User: The target is a bacterial DUF7736 domain-containing protein, or one domain of it: MTKNEGAIISAYTGKLIGNFDDFHAYAEKKIGRPILTFEFSREKIWKELKEKTESDFLKVVRNLQ
The starting binder is a nanobody: QVQLVESGGGMVQPGGSLRLSCAASGFTVDEDQMSWVRRAPGKGPEWVSVIYAYNGMISYADSVEGRFTISRDNAKNTLYLQMNSLKPEDTALYYCARGTEEGGREKIYWGQGTQVTVSS

Predicted complex (target, then binder):
């Protein structure tokens, strides 16, 4: 599993795979702004992450077939 | 008044286990980021583990992953750190920390710490 795949799965599912810094960088890229770490304790950021990362996540899942 | 009171430290031989507790008051442990941070002799602080409030996402320092488990009990308003397979390098003062936001700025509240000593 690559760093990128781990970050994608982490952002979509909320289960951290790999290191936090790689996940955090990916999340900021997908959201399009800096994300303060306390935001990961809030529902709003996770709803937005799920929406914005679903396409990437589905590609990861399809590559496993 | 935000308070964090750690307990459960002590002396243990290598390979042993301890469970640290952090009793919180003035807020609920499930509303904000909660962390265990340790400071070993002569070293700076190391973030050992973090649990995020909304979905319970957890991170661990590489040095403790697989050995330590962070958890919380919302009914008792308490954060825990289960420490297994302890090593001498785990010897440190362990702090409970609450990360929150006040007025648009990150704010960290700290406990007084509980000492863990691992020696043969």
């Amino acid at each position: 599993m690559t760093k990128n795949e781990g970050a994608i799965i982490s952002a979509y599912t909320g289960k951290l795979i790999g290191n936090f810094d790689d996940f955090h960088a990916y999340a900021e890229k997908k959201i399009g702004r800096p994300i303060l770490t306390f935001e990961f304790s809030r529902e709003k950021i996770w709803k937005e992450l799920k929406e914005k990362t679903e396409s990437d996540f589905l590609k990861v899942v399809r590559n496993l077939q | 008044q935000v308070q964090l009171v750690e307990s459960g430290g002590g002396m243990v031989q290598p390979g042993g286990s301890l469970r640290l507790s952090c009793a919180a008051s003035g807020f609920t442990v499930d509303e904000d980021q909660m962390s265990w941070v340790r400071r070993a002799p002569g070293k700076g602080p190391e973030w050992v583990s973090v649990i995020y409030a909304y979905n319970g996402m957890i991170s661990y320092a590489d040095s403790v992953e697989g050995r330590f488990t962070i958890s919380r009990d919302n009914a008792k308003n308490t954060l825990y750190l289960q420490m297994n397979s302890l090593k001498p390098e785990d010897t440190a003062l362990y702090y409970c920390a609450r990360g929150t936001e006040e007025g648009g700025r990150e704010k960290i509240y700290w406990g007084q710490g509980t000492q863990v000593t691992v020696s043969s």
Where do they meet?

Advisor: The site combines helices and loops, with a hydrophobic patch formed by target Leu16, Phe20, Phe23, Phe40 and Trp46, and polar groups on target Thr37, Ser41 and Arg42. The nanobody's CDR2 loop covers the patch with Tyr52, Tyr54, Asn55 and Met57. In CDR1, Glu31, Asp32 and Gln33 engage the polar residues, while Glu101 in CDR3 rests on target Phe38. Numbering is sequential along each chain, not an antibody scheme. Every structure and effect on binding here is a computational judgment from a model of the interface, not a measurement.

User: Does mutating the binder's tyrosine 52 to phenylalanine and threonine 100 to glycine match, exceed or fall short of the starting binding?

Advisor: It is predicted to fall short. Tyr52 sits against target Phe20 and Phe40, and Thr100 grazes target Arg42. The variant has no reliable modelled placement, so contacts cannot show which mutation matters. The starting design remains the current lead.

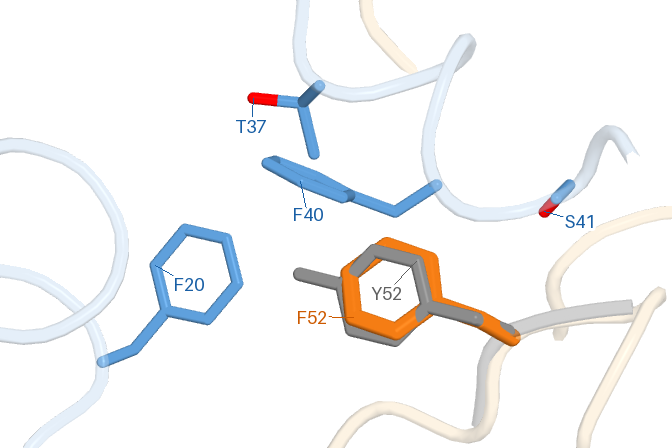
Tyrosine 52 to phenylalanine, with the old side chain gray, the new one orange, and target Phe20, Thr37, Phe40 and Ser41 blue. Here and below, any dashes link polar atoms that lie close in one sampled model; some don't hold up in repeat predictions, and the text doesn't count them.

User: What would you expect tyrosine 52 to phenylalanine with tyrosine 54 to phenylalanine to do to binding?

Advisor: Probably strengthen it greatly, by the prediction. Phe52 keeps target Phe20 and Phe40 and adds Thr37. Phe54 still lies along target Ser41, Arg42, Glu43 and Trp46, although its backbone hydrogen bond to Ser41 disappears, as does binder Met57's contact with target Phe20. Removing hydroxyls may make the rings easier to bury, but neither mutation can be credited alone. This variant becomes the current lead.

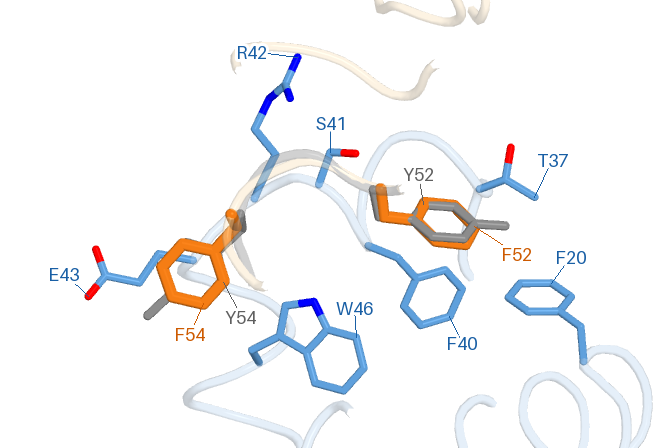
Tyrosines 52 and 54 to phenylalanine, among target Phe20, Thr37, Phe40, Arg42 and Trp46.

User: I only have budget for variants that improve binding. Does aspartate 32 to serine with threonine 100 to glycine qualify?

Advisor: It doesn't; predicted binding drops sharply. Ser32 loses the salt bridge to target Arg42, and Gly100 gives up faint contacts with target Phe38 and Arg42. Binder Glu31 and Gln33 also lose their hydrogen bonds to the target, which suggests that the whole CDR1 attachment loosens.

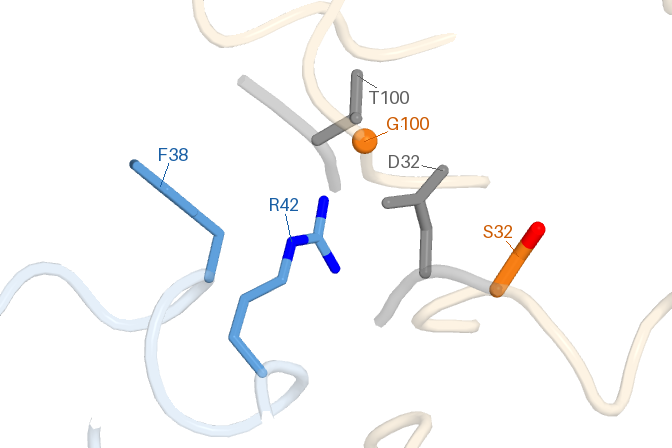
Aspartate 32 to serine and threonine 100 to glycine, near target Phe38 and Arg42.

User: Would phenylalanine 52 to tyrosine with serine 59 to threonine make the binder better?

Advisor: Probably not; it looks far worse in the model. Tyr52 loses target Thr37, while Thr59 keeps target Phe20 and adds Leu16. Binder Gln33 loses its hydrogen bond to target Ser41, and binder Met57 leaves target Gly14. The restored hydroxyl or the branched threonine may shift the fit enough to outweigh the added contact.

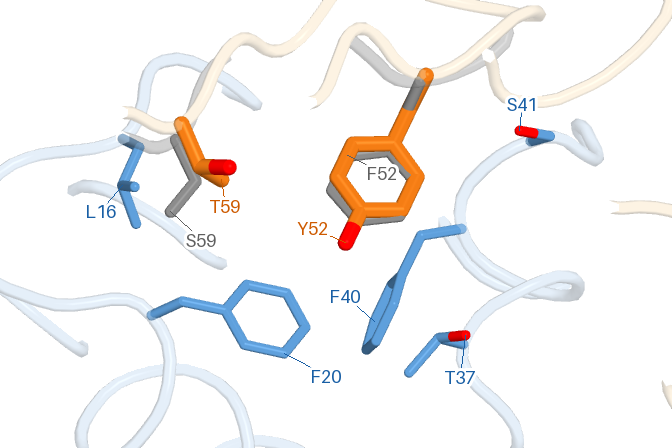
Phenylalanine 52 to tyrosine and serine 59 to threonine, with target Leu16, Phe20, Thr37 and Phe40.

User: Does alanine 53 to glycine with phenylalanine 54 to tyrosine retain, exceed or fall short of the current lead's binding?

Advisor: It is predicted to retain it. Without its methyl group, position 53 stops pressing on target Ser41 but keeps the backbone hydrogen bond. Tyr54 touches the same four target residues as phenylalanine, so either ring seems acceptable here. Neither mutation is carried forward from this variant.

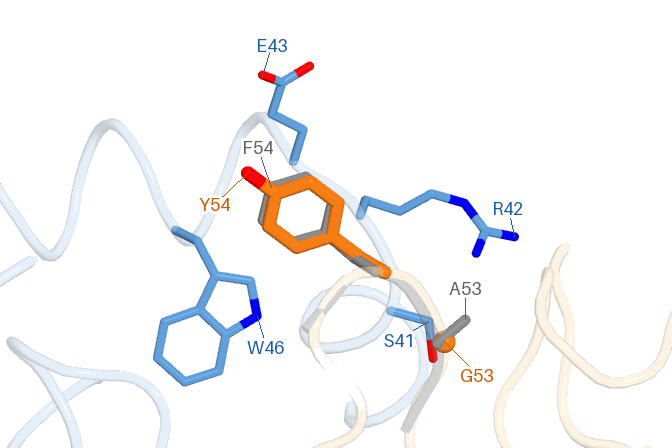
Alanine 53 to glycine and phenylalanine 54 to tyrosine, beside target Ser41, Arg42, Glu43 and Trp46.

User: What should alanine 53 to glycine with isoleucine 108 to threonine do to binding, if anything?

Advisor: Probably nothing, as modelled. Gly53 again keeps only the hydrogen bond to target Ser41, and position 108 has no lasting target contact either way. Binder Met57 regains target Phe20, while binder Glu106 loses a hydrogen bond to target Thr37, changes that may offset each other. The current lead stands.

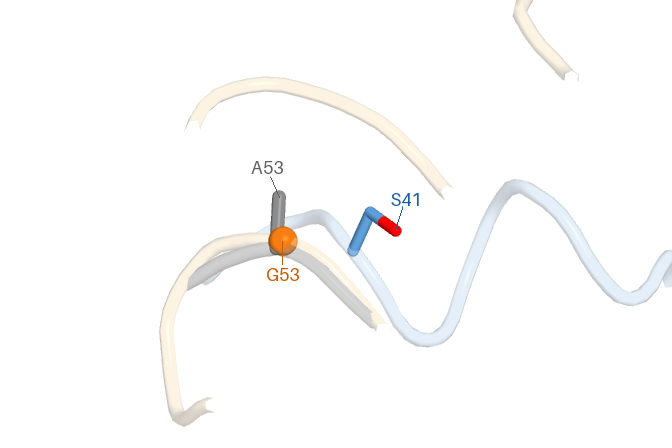
Alanine 53 to glycine, next to target Ser41.

User: Is isoleucine 58 to threonine with serine 59 to aspartate worth paying for?

Advisor: It isn't; computed binding falls steeply. Ile58 only brushes target Leu16, and Ser59 rests on target Phe20. The variant cannot be placed with confidence. A negative charge beside that aromatic ring could be costly, though the mutation at 58 may contribute too.

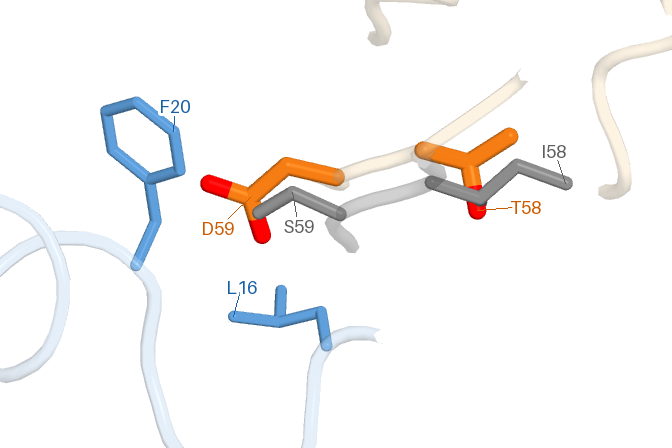
Isoleucine 58 to threonine and serine 59 to aspartate, by target Leu16 and Phe20.

User: Would phenylalanine 54 to leucine with methionine 57 to phenylalanine improve the binder?

Advisor: Probably not; the prediction is much worse, with no dependable bound arrangement. In the current lead, the flexible Met57 fits among target Gly14, Leu16, Phe23 and Trp46. A rigid ring may not follow that contour, and leucine at 54 lacks the flat face of phenylalanine.

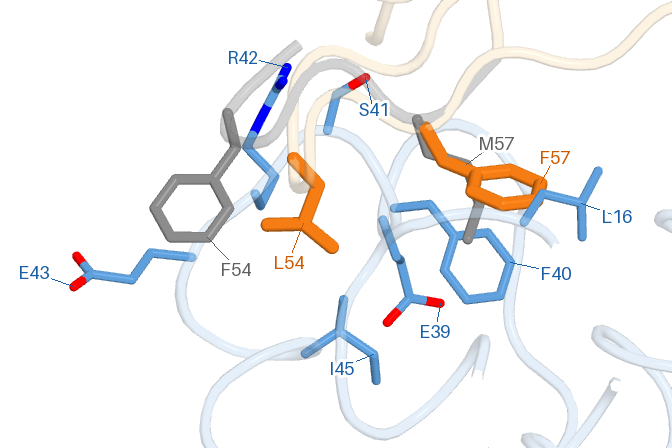
Phenylalanine 54 to leucine and methionine 57 to phenylalanine, laid onto the earlier design's pose, with target Leu16, Phe40, Ser41 and Arg42.

User: How does glutamate 31 to glutamine with methionine 57 to tyrosine compare with the current lead?

Advisor: Its predicted binding falls far short, and its position on the target is uncertain. Glu31 bonds to target Arg42 through its backbone, which glutamine could also do. That makes crowding by Tyr57 the likelier explanation, although the lost charge at 31 cannot be excluded.

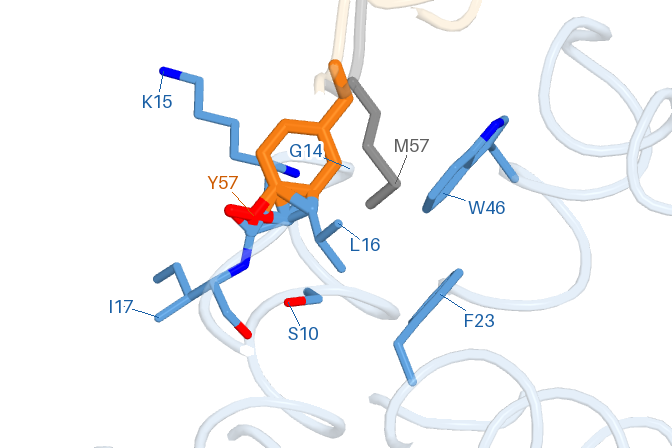
Methionine 57 to tyrosine, among target Gly14, Leu16, Phe23 and Trp46.

User: What do you expect from phenylalanine 54 to valine with glutamate 101 to methionine?

Advisor: Much weaker predicted binding, with no convincing complex. Valine is probably too short to cover the target from Ser41 to Trp46 as the ring does. Glu101 lies against target Phe38, and replacing it also removes a charge, so either mutation could be responsible.

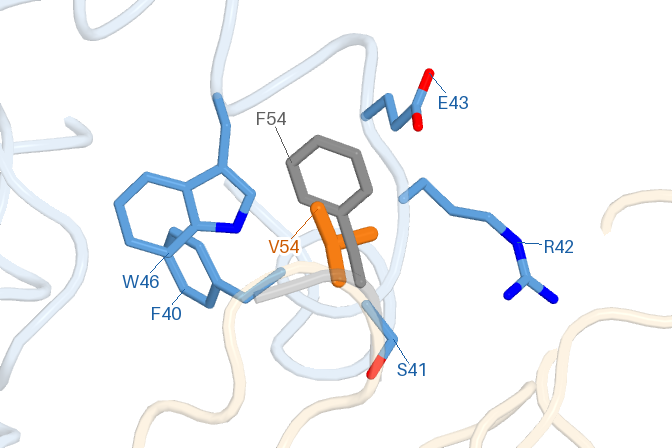
Phenylalanine 54 to valine, facing target Ser41, Arg42, Glu43 and Trp46.

User: Does alanine 53 to tyrosine with serine 59 to leucine qualify as an improvement?

Advisor: It doesn't; modelled binding goes far down. Ala53 and Ser59 are small residues lying directly against target Ser41 and Phe20, respectively. Enlarging them may push CDR2 off the surface, but the variant's placement is too uncertain to confirm that.

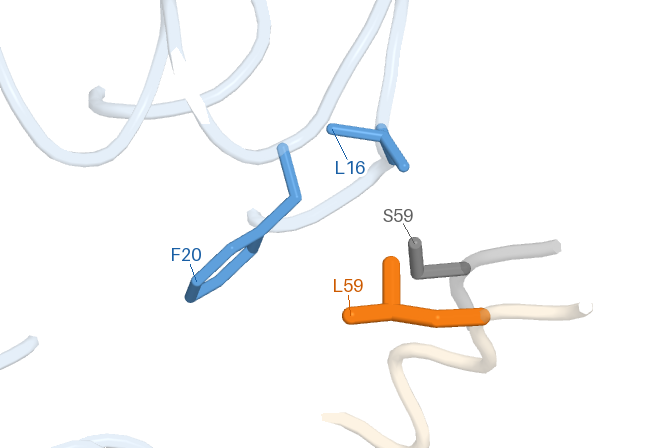
Serine 59 to leucine, beside target Leu16 and Phe20.

User: Would aspartate 32 to glycine with alanine 53 to methionine help?

Advisor: Probably not; it is predicted to be far worse, and no clear binding mode emerges. Glycine cannot make Asp32's salt bridge to target Arg42, and methionine puts a long chain where a methyl group already meets target Ser41. Both are plausible costs.

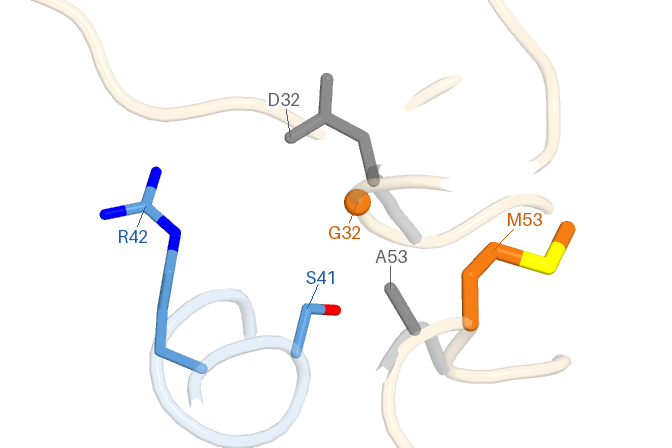
Aspartate 32 to glycine and alanine 53 to methionine, near target Ser41 and Arg42.

User: Does aspartate 32 to leucine with glutamine 33 to threonine match, beat or trail the current lead?

Advisor: It trails by a wide margin in predicted binding. Leu32 trades the salt bridge with target Arg42 for a glancing touch on target Ser41. The shorter Thr33 hydrogen bonds to target Ser41 but no longer to Thr37. This polar part of the site appears to reward charge and reach.

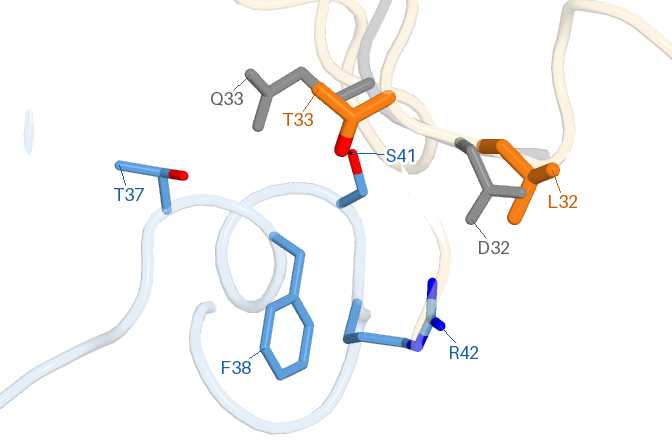
Aspartate 32 to leucine and glutamine 33 to threonine, with target Thr37, Phe38, Ser41 and Arg42.

User: What would alanine 53 to tyrosine with phenylalanine 54 to valine do to binding?

Advisor: It is expected to weaken it severely, leaving no trustworthy pose. Both original residues touch target Ser41, and Phe54 extends to target Trp46. Moving the ring one position earlier may crowd the former while uncovering the latter.

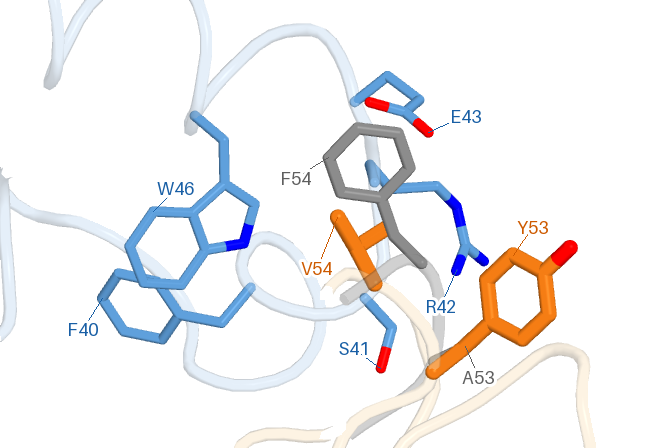
Alanine 53 to tyrosine and phenylalanine 54 to valine, against target Ser41, Arg42 and Trp46.

User: Does phenylalanine 54 to glutamate with glutamate 106 to tyrosine earn a place in my budget?

Advisor: It doesn't; predicted binding plunges, and the new contacts are unresolved. Glu54 would replace a ring with a negative charge near target Glu43, which may repel it. Tyr106 may also forfeit Glu106's hydrogen bond to target Thr37 and disturb its fit against Phe38.

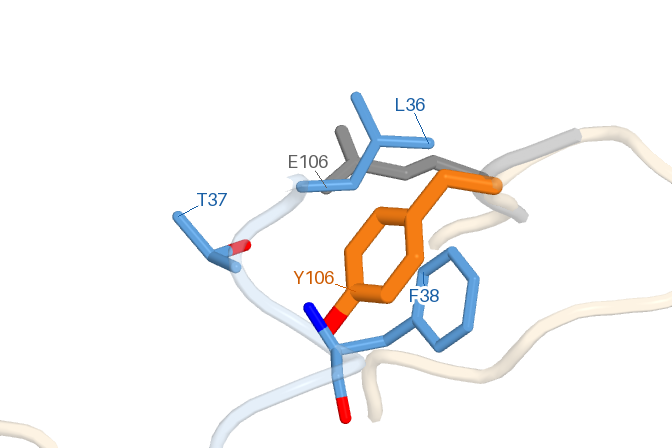
Glutamate 106 to tyrosine, laid onto the earlier design's pose, by target Leu36, Thr37 and Phe38.

User: Would phenylalanine 54 to tyrosine with glutamate 101 to proline make a better binder?

Advisor: Probably not; it looks much worse in the prediction. The contacts don't explain it, since Tyr54 keeps the same partners and Pro101 still meets target Phe38. Tyr54 is tolerated alongside Gly53, so suspicion falls on proline, which removes a charge and restricts the CDR3 backbone.

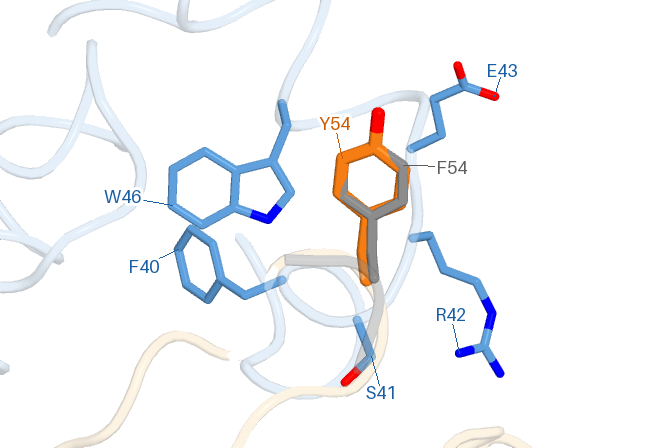
Phenylalanine 54 to tyrosine, along target Ser41, Arg42, Glu43 and Trp46.

User: Does aspartate 30 to serine with alanine 53 to glycine retain, exceed or fall short of the current lead's binding?

Advisor: It is predicted to exceed it, though the contacts don't show why. Position 30 has no stable target contact before or after. Gly53 keeps its hydrogen bond to target Ser41 without the methyl contact, and binder Glu106 loses its bond to target Thr37. The other Gly53 variants are neutral, so Ser30 or the pairing may help indirectly, perhaps through loop shape or charge. Both mutations join the current lead.

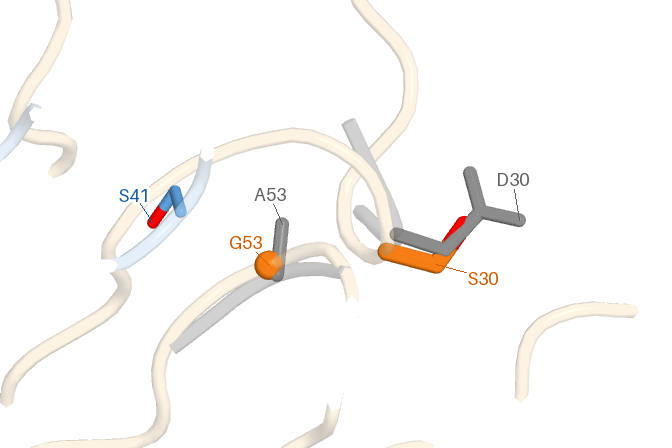
Aspartate 30 to serine and alanine 53 to glycine, with target Ser41.

User: What effect do you expect from phenylalanine 52 to isoleucine with phenylalanine 54 to tyrosine?

Advisor: A large loss of predicted binding, with no well-defined complex. Phe52 spans target Phe20, Thr37 and Phe40, which a shorter, branched isoleucine may fail to do. Given the earlier neutral Tyr54 variant, Ile52 is the likelier cause, though it is not isolated.

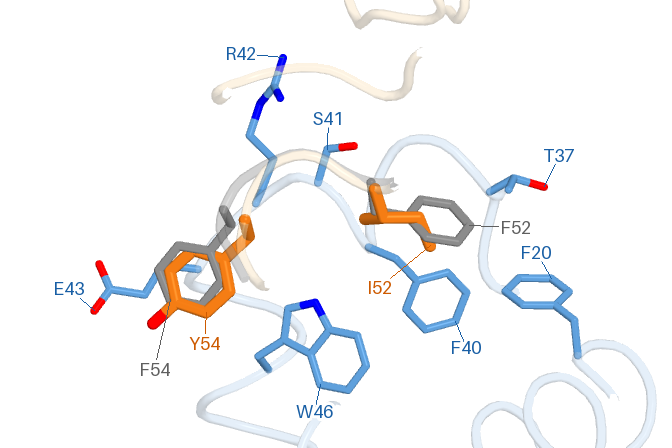
Phenylalanine 52 to isoleucine and phenylalanine 54 to tyrosine, among target Phe20, Thr37, Phe40 and Trp46.

User: Is phenylalanine 54 to asparagine with methionine 57 to tryptophan worth funding?

Advisor: It isn't; computed binding drops heavily, and the variant finds no reliable position. Phe54 and Met57 both touch target Trp46. Small, polar asparagine probably covers it poorly, while tryptophan may be too bulky for methionine's space.

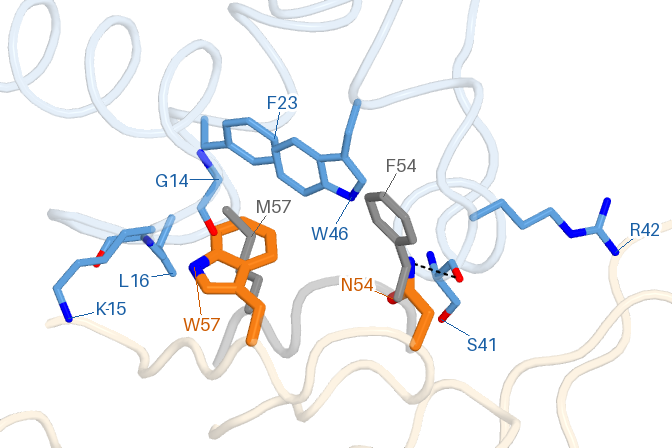
Phenylalanine 54 to asparagine and methionine 57 to tryptophan, near target Gly14, Leu16, Phe23 and Trp46.

User: Which design is best overall?

Advisor: The best by prediction is the current lead: QVQLVESGGGMVQPGGSLRLSCAASGFTVSEDQMSWVRRAPGKGPEWVSVIFGFNGMISYADSVEGRFTISRDNAKNTLYLQMNSLKPEDTALYYCARGTEEGGREKIYWGQGTQVTVSS
It carries aspartate 30 to serine, tyrosine 52 to phenylalanine, alanine 53 to glycine and tyrosine 54 to phenylalanine. Its predicted binding is far better than the starting design's, and its interface is modelled with confidence.

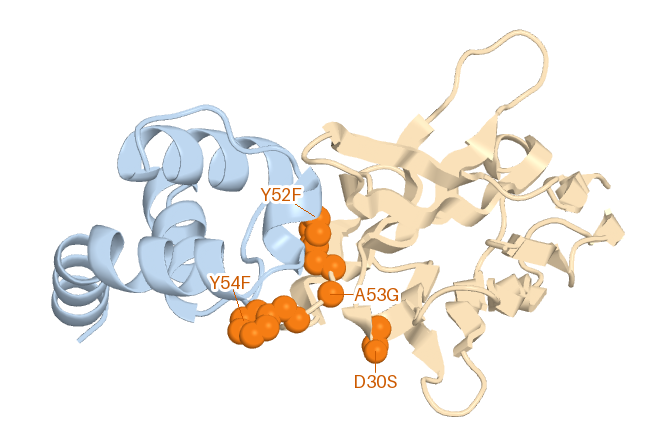
The whole final complex, with the target pale blue, the binder pale orange, and side chains that differ from the start as orange spheres.

User: What does this target want from a binder?

Advisor: The predictions favor a closely fitted hydrophobic CDR2. That means phenylalanine at 52 against target Phe20, Thr37 and Phe40, an aromatic ring at 54 reaching target Trp46, and flexible methionine at 57 among target Gly14, Leu16, Phe23 and Trp46. Small residues complete the fit, with glycine or alanine at 53 and serine at 59.

They also favor polar partners beside that core. In the final design, binder Asp32 and Glu101 form salt bridges with target Arg42, which also hydrogen bonds to binder Thr100 and the Glu31 backbone. Binder Gln33 bonds to target Thr37, Phe38 and Ser41, while binder Glu101 and Glu106 lie against target Phe38.

Because the mutations come in pairs, individual preferences remain inferences. With that caution, the predictions argue against bulk at 53, larger or charged residues at 59, rings at 57, nonaromatic residues at 52 or 54, glycine at 100, and giving up the acids at 32 and 101.